# Minibinder variants against an Ltp-like helix-turn-helix domain

The starting design was a helical minibinder of 90 residues that lay with its third helix across the target, a putative host cell surface-exposed lipoprotein from Pseudomonadota with an Ltp-like helix-turn-helix domain. All structures and binding effects described here were computed, not measured.

Target sequence: MKILKLVMMITLFAATPTWAESLTGPQNNAVRSANLYLSMQGFSRSGLIQQLSSDFGDGYEVADATVAVDSLDIDWNKQAAKSAQQYLNMMGFSCQGLIEQLSSSAGDWYTESQATYGARQAGAC

Starting design: MKNKKDVREAFKNIKKTLRERKETLEEVKRTRKGKLKKRAEELIEKVDEILELVKKAEDNDGADDLVFKVLRDYLQFEANYTAFIEKVNA

Co-folded model of the target and the binder:
């Protein structure tokens, strides 16, 4: 049976790939805001969601910010490398010190593997 | 994290820069209206929060989590400030 038959007869959209979803208005706005932030500095997934949803940031609902960020298919290793370089431009770090800055939930909140990749790419390791 | 001397020097530079940014933002707040004025007020509040966080980190002998948060919040603020000032000057 085709997917169309399962969704079909009542739903006239037919043939829409299951992976293609429309974002809501607020989610589309959050995507635009996310892209602006990403143009300026590196962000982890958690950090970008926090930036979009915090009182200081744009005040999007956390659920909307999460959908928006996840829709962008971001390379978090490359983000960690960008963040790592930005920290090295600001001060010196040992390899482990930079990994800790990048991976701590009090800091950038990258996964440890992302933070390690970023620190290596930036030359601290 | 890092040796305390490097952290102390970074905090000194961060405080100096944030005070300079706050002066500029206060001028924007006094001379602009609407969204620009509101955004300047929000950024001023963030400067004060980060300065307080720096003091807290200094009072706690540079506890790692406080240092991590200061450095991250400062980078985020600088990006937001830069984007805002470009708007103000456009």
């Amino acid at each position: 049976m085709k997917i169309l038959k399962l969704v079909m007869m009542i739903t006239l959209f037919a043939a829409t790939p299951t992976w293609a979803e429309s974002l809501t208005g607020p989610q589309n706005n959050a995507v635009r805001s996310a892209n602006l932030y990403l143009s300026m500095q590196g962000f982890s997934r958690s950090g970008l969601i926090q930036q979009l949803s915090s009182d200081f940031g744009d005040g999007y609902e956390v659920a909307d910010a999460t959908v928006a960020v996840d829709s962008l298919d971001i390379d978090w290793n490359k983000q960690a490398a960008k963040s790592a370089q930005q920290y090295l431009n600001m001060m010196g770090f040992s390899c482990q010190g930079l990994i800790e800055q990048l991976s701590s939930s009090a800091g950038d909140w990258y996964t440890e593997s992302q933070a390690t990749y970023g620190a290596r790419q930036a030359g601290a390791c | 994290m890092k040796n305390k001397k490097d952290v102390r020097e970074a905090f000194k530079n961060i405080k100096k820069t944030l005070r300079e940014r706050k002066e500029t933002l206060e001028e924007v707040k006094r001379t602009r209206k609407g969204k620009l004025k509101k955004r300047a007020e929000e950024l001023i509040e963030k400067v004060d929060e980060i300065l307080e966080l720096v003091k807290k980190a200094e009072d706690n002998d540079g506890a790692d989590d406080l240092v991590f948060k200061v450095l991250r919040d400062y980078l985020q603020f600088e990006a937001n400030y830069t984007a805002f000032i470009e708007k103000v000057n456009a």

Along helix 3, binder F68 rested on target E100, Q101, S104 and A106, while binder L71, Y74 and L75 covered a hydrophobic patch formed by target Y87, M90, M91 and F93. Binder R72 met target G107 and D108, and binder Q76 and A79 reached target M40, Q41 and F43. Each variant was built on the best design so far, the incumbent, and compared with it. Mutations were carried forward only when a variant became the incumbent.

## The face of helix 3

D65N left predicted affinity about the same. The aspartate had rested against target A106, which the asparagine only grazed, so neither that contact nor the charge appeared to matter much.

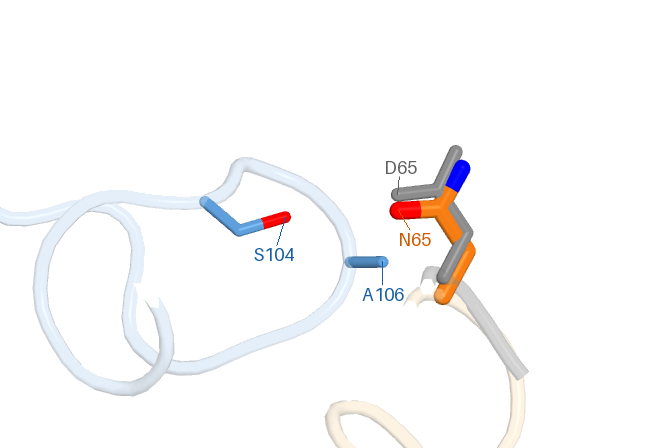
D65N beside target S104 and A106, with the old side chain in gray, the new one in orange and target residues in blue. Dashes in these pictures mark polar contacts in a single prediction; the text counts only contacts that most of the models share.

Q76I came out ahead in the prediction and became the incumbent. The glutamine had touched target F43, whereas isoleucine lay against both F43 and Q41. A branched hydrocarbon probably suited the aromatic ring better than a polar amide. Elsewhere, binder E78 reached target M90, and binder D64 no longer sat near the like charge of target E100.

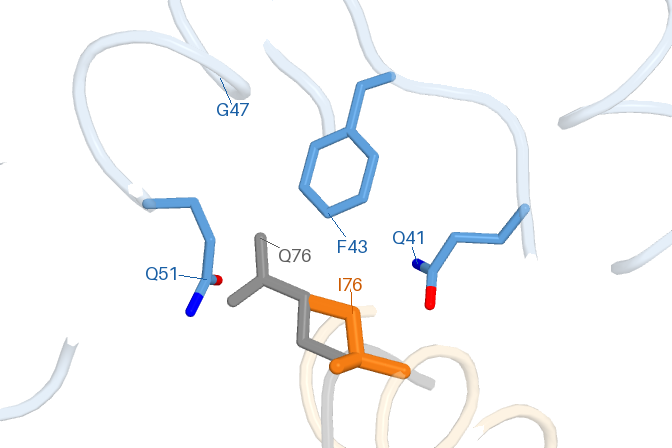
Q76I with target Q41, F43, G47 and Q51.

F68T with E78Y was neither favored nor disfavored by the calculation. Threonine kept the backbone hydrogen bond to target Q101 but gave up E100 and S104, and tyrosine lost the glutamate's contact with target M90. The binder shifted and brought its N-terminal region onto target M91, which may have compensated.

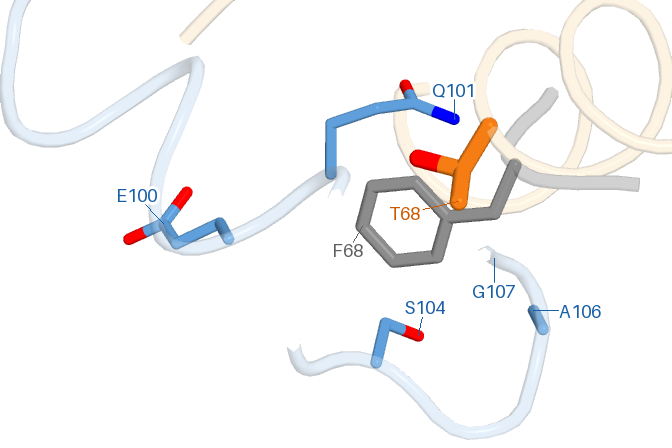
F68T with target E100, Q101, S104 and A106.

N80S made no clear difference to the prediction. The shorter serine nearly lost the asparagine's contact with target M40, while binder I76 gained a backbone hydrogen bond to target Q41.

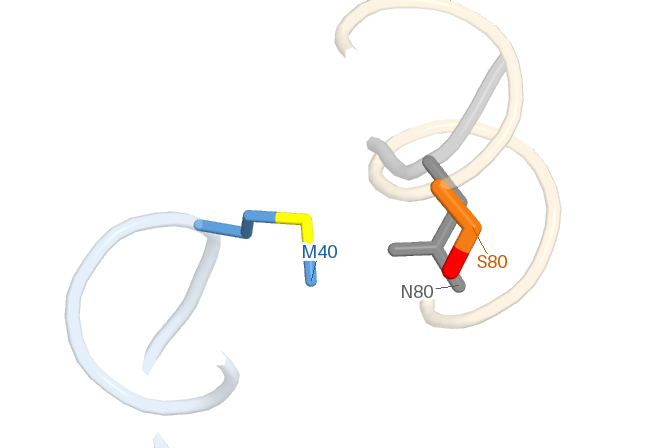
N80S beside target M40.

L71F and R72F together came out level in the prediction. Binder F71 added target Y87 and M90 but left Q101. Binder F72 stayed on target G107 and D108, without the hydrogen bonds that the incumbent's arginine made to target G47, Q50 and G107. The binder also shifted, and new packing may have balanced the lost polar contacts.

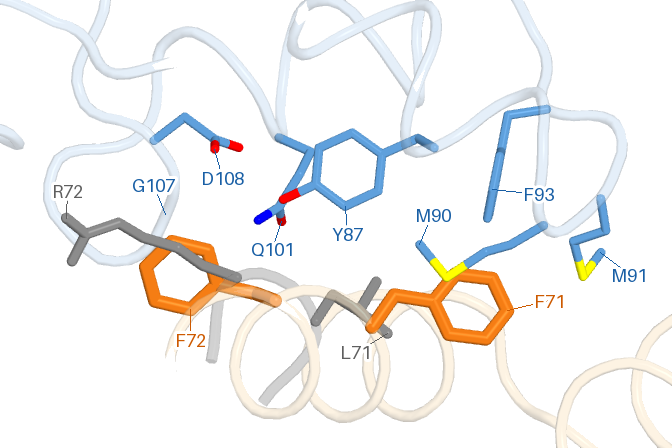
L71F and R72F with target Y87, M90, M91, F93, G107 and D108.

With E78D, predicted affinity held steady. Aspartate, one methylene shorter, made no lasting contact, suggesting that the glutamate's packing against target M90 had contributed little.

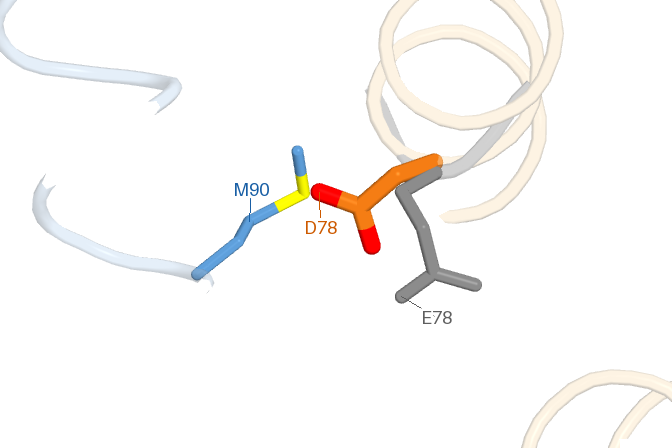
E78D beside target M90.

Y74G was disfavored by the calculation. The tyrosine had covered target M90 and M91, and glycine had no side chain to replace it. Methionines pack well against aromatic rings and glycine tends to destabilize helices, so either effect could have contributed.

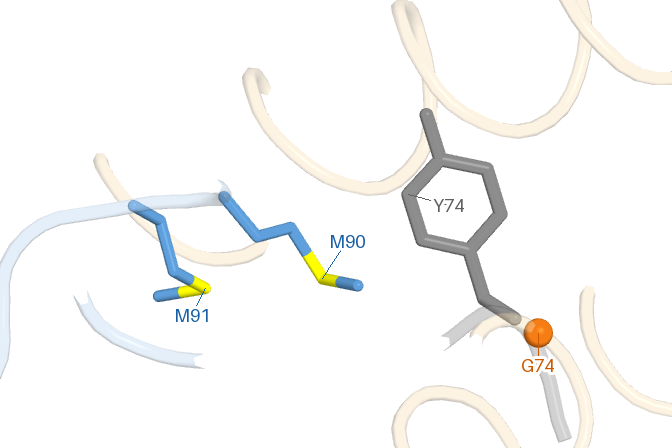
Y74G with target M90 and M91.

## The N-terminal loop and the central contacts

Predicted affinity rose with K2L, which joined Q76I in the incumbent. The lysine had only brushed target G97, while leucine settled against both G97 and F93. This plausibly extended the binder's cover of the hydrophobic patch, although binder L71 also moved from target M91 and F93 to Y87.

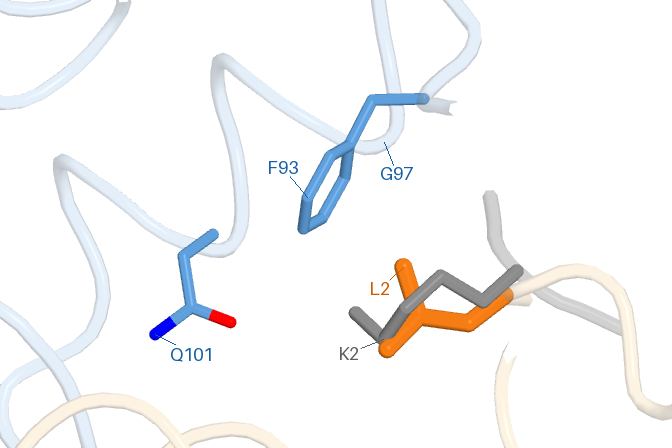
K2L with target F93, G97 and Q101.

The variant with L71E and R72D was expected to be a far weaker binder. In the incumbent, L71 lay against target Y87, M90 and Q101, and R72 formed a salt bridge with target D108. The variant could not be placed reliably, so its contacts were unknown. Burying a carboxylate and setting another beside target D108 were both plausible penalties.

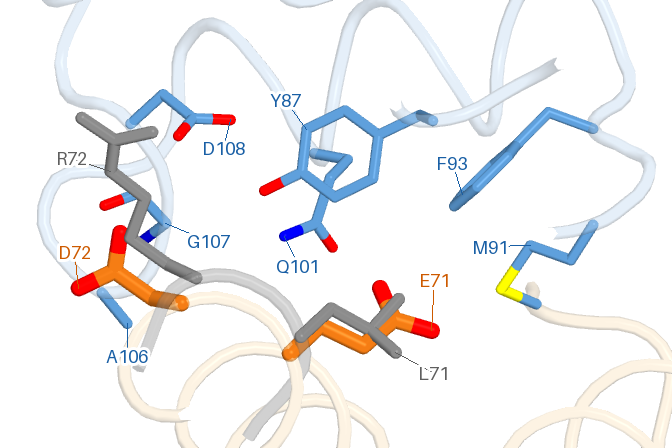
L71E and R72D with target Y87, M91, F93, Q101, G107 and D108.

R72S with L75F roughly matched the incumbent in the prediction. Serine lost the salt bridge but hydrogen-bonded to target D108 and the backbone of G107. Phenylalanine kept the leucine's partners, target Q86, Y87 and M90, so each replacement seemed able to do a similar job.

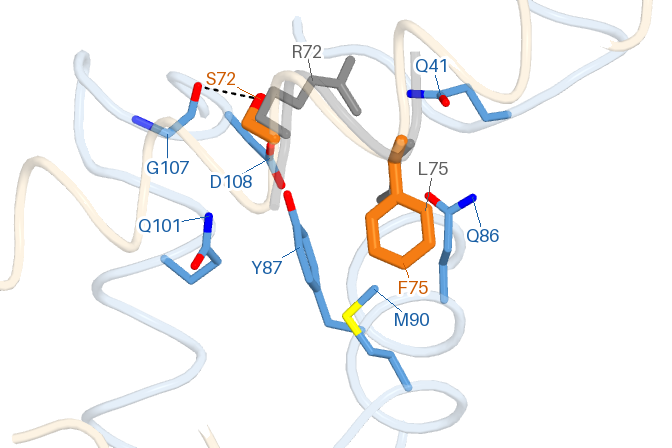
R72S and L75F with target Q86, Y87, M90, G107 and D108.

Predicted affinity fell sharply with L2F and L75A. Phenylalanine only skimmed target F93 and Q101, where leucine had fitted against F93 and G97. Alanine kept target M90 but lost Q86 and Y87, and the salt bridge of binder R72 disappeared. Poorer packing was the likely cause, though the two mutations' shares could not be separated.

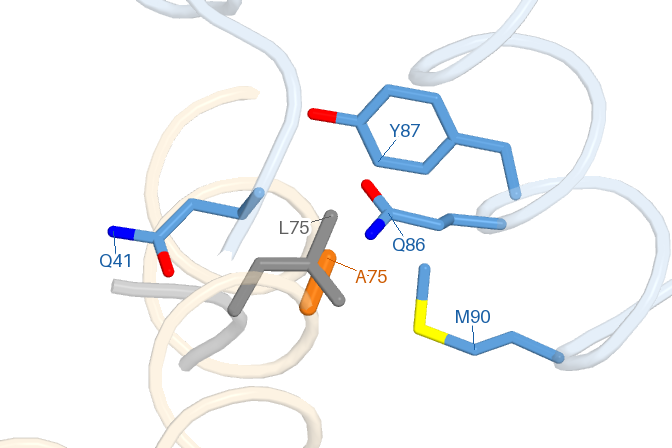
L75A with target Q41, Q86, Y87 and M90.

The calculation was indifferent to D65P. Proline retained little of the aspartate's contact with target A106, as asparagine had. Binder R72 again lost its salt bridge, which suggested that this interaction was dispensable.

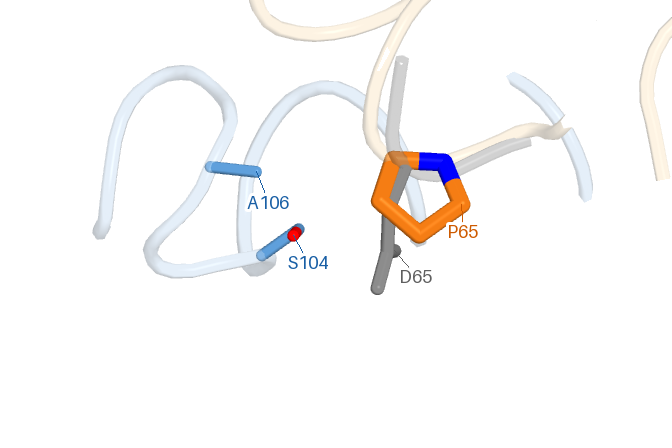
D65P beside target S104 and A106.

## Helix 3 and the flanking helices

L43F with A79L was favored by the calculation, and both passed into the incumbent. On helix 2, the new phenylalanine lay against target F56, which leucine had scarcely reached. Binder L79 kept the alanine's contacts with target M40 and Q41 and added target Y37 and F43. Both mutations put more nonpolar surface against aromatic rings, and either could have supplied the gain.

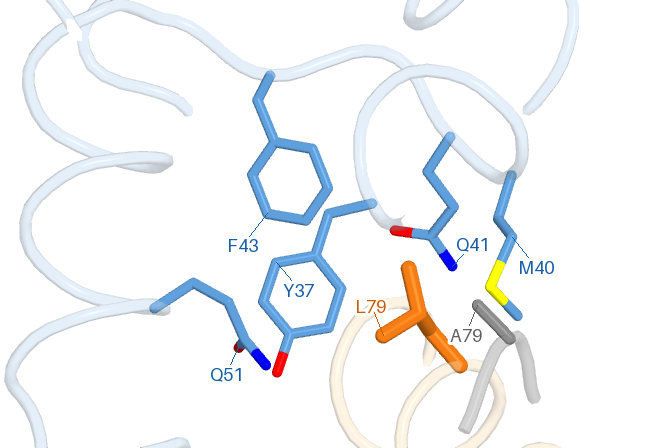
A79L with target Y37, M40, Q41 and F43.

K69R left the prediction essentially unchanged. The lysine had made only glancing contact with target A106, whereas arginine leaned on it and formed a backbone-to-backbone hydrogen bond. Binder L2 meanwhile lost target G97.

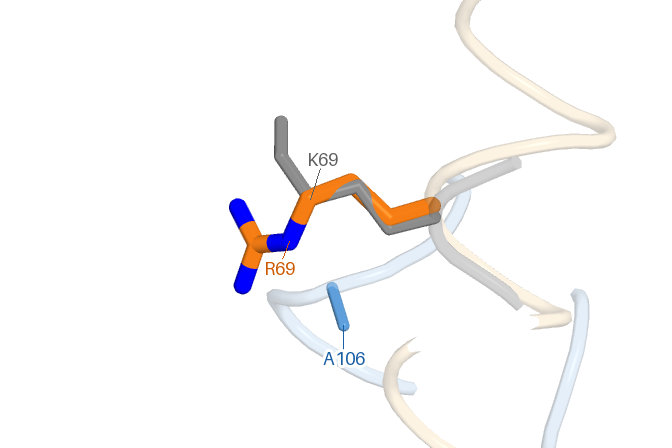
K69R beside target A106.

The Y74F and F84K variant was expected to bind about as well as the incumbent. Binder F74 stayed on target M90, suggesting that the tyrosine hydroxyl was unnecessary. Position 84, previously without a stable contact, gained a salt bridge to target D58 and hydrogen bonds to the backbone of F56 and G57. Binder R39 let go of target F56, perhaps offsetting these additions.

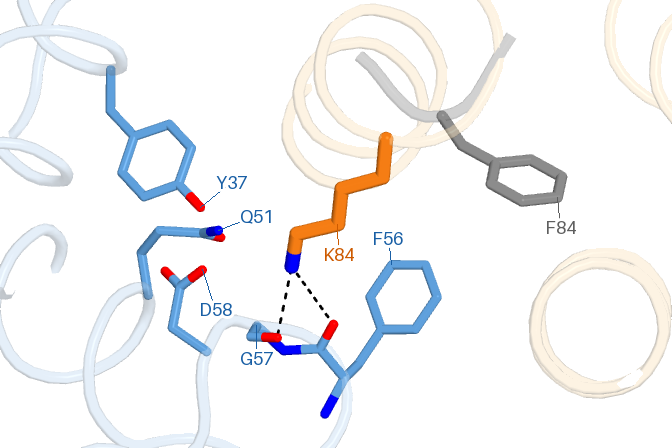
F84K with target F56, G57 and D58.

K69F also came out even in the prediction. The lysine's faint touch on target A106 became a hydrogen bond between backbones, as with arginine, so side-chain identity seemed unimportant here.

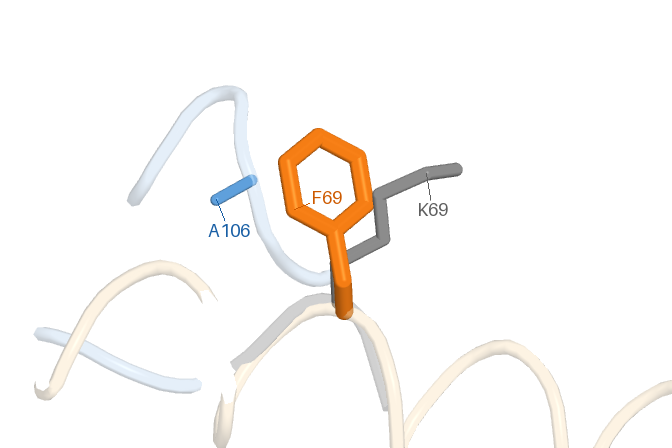
K69F beside target A106.

Y74F with L79I came out behind in the prediction. Binder F74 again kept target M90, but isoleucine held only target M40 and Q41, losing Y37 and F43. Since Y74F had been tolerated alongside F84K, the branching of isoleucine close to the backbone was the likelier cause.

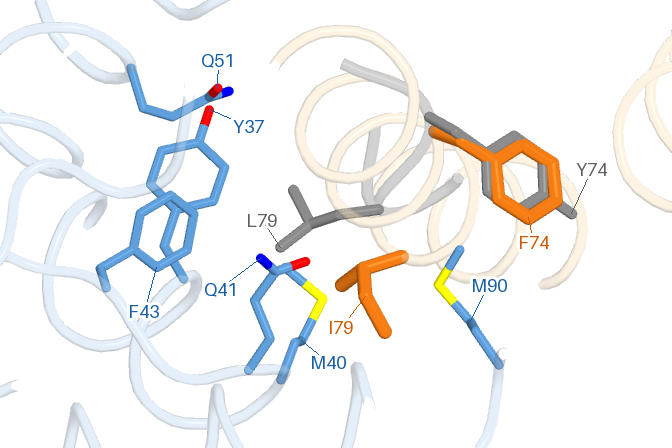
Y74F and L79I with target Y37, M40, Q41, F43 and M90.

L71T with L79V was strongly disfavored by the calculation. Threonine kept target Y87, added M90 and traded packing on Q101 for a hydrogen bond, while valine retained all the leucine's partners. These contacts did not readily explain so large a drop. Smaller, β-branched residues may have fitted more loosely or weakened the helix, and binder F68 did lose target S104 and A106.

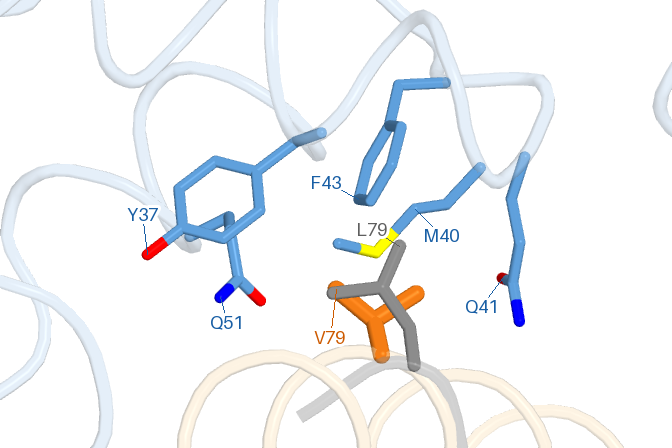
L79V with target Y37, M40, Q41 and F43.

D6T with K46R produced no appreciable change in predicted affinity. Threonine sat more closely on target M91 and G92 than aspartate had, and arginine lay on target F56 as lysine had. Added contact at these margins apparently counted for little.

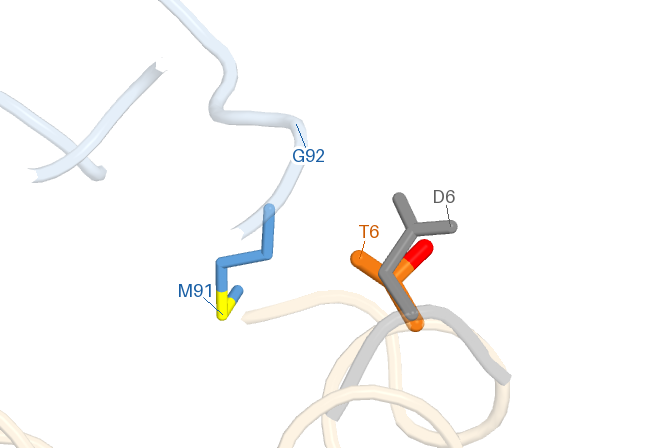
D6T with target M91 and G92.

## The interface as a whole

The best design carried K2L, L43F, Q76I and A79L. It had a confidently modelled interface and was expected to be a far stronger binder than the starting design.

Final design: MLNKKDVREAFKNIKKTLRERKETLEEVKRTRKGKLKKRAEEFIEKVDEILELVKKAEDNDGADDLVFKVLRDYLIFELNYTAFIEKVNA

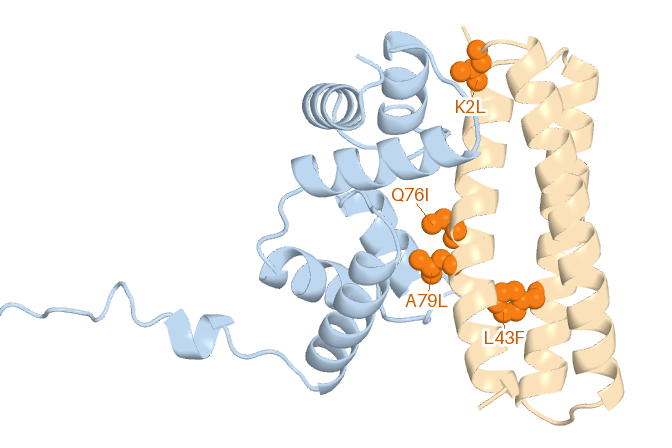
The final complex, with the target in pale blue, the binder in pale orange and side chains that differ from the start as orange spheres.

The predictions favored a well-filled hydrophobic face on binder helix 3. That meant leucine or phenylalanine at 71 and 75 and an aromatic ring at 74, around target Y87 and M90, followed by isoleucine at 76 on target F43 and leucine at 79 reaching target Y37. At the flanks, they favored leucine at binder position 2 against target F93 and, in combination with binder L79, phenylalanine at 43 against target F56. Binder position 72 accepted arginine or, in paired mutations, serine or phenylalanine, and the changes tried at 65, 69, 78 and 80 mattered little.

The choices to avoid, according to the predictions, were glycine at binder position 74, acidic residues at 71 and 72 together, and combinations that shrank 75 to alanine or replaced the leucines at 71 or 79 with β-branched residues.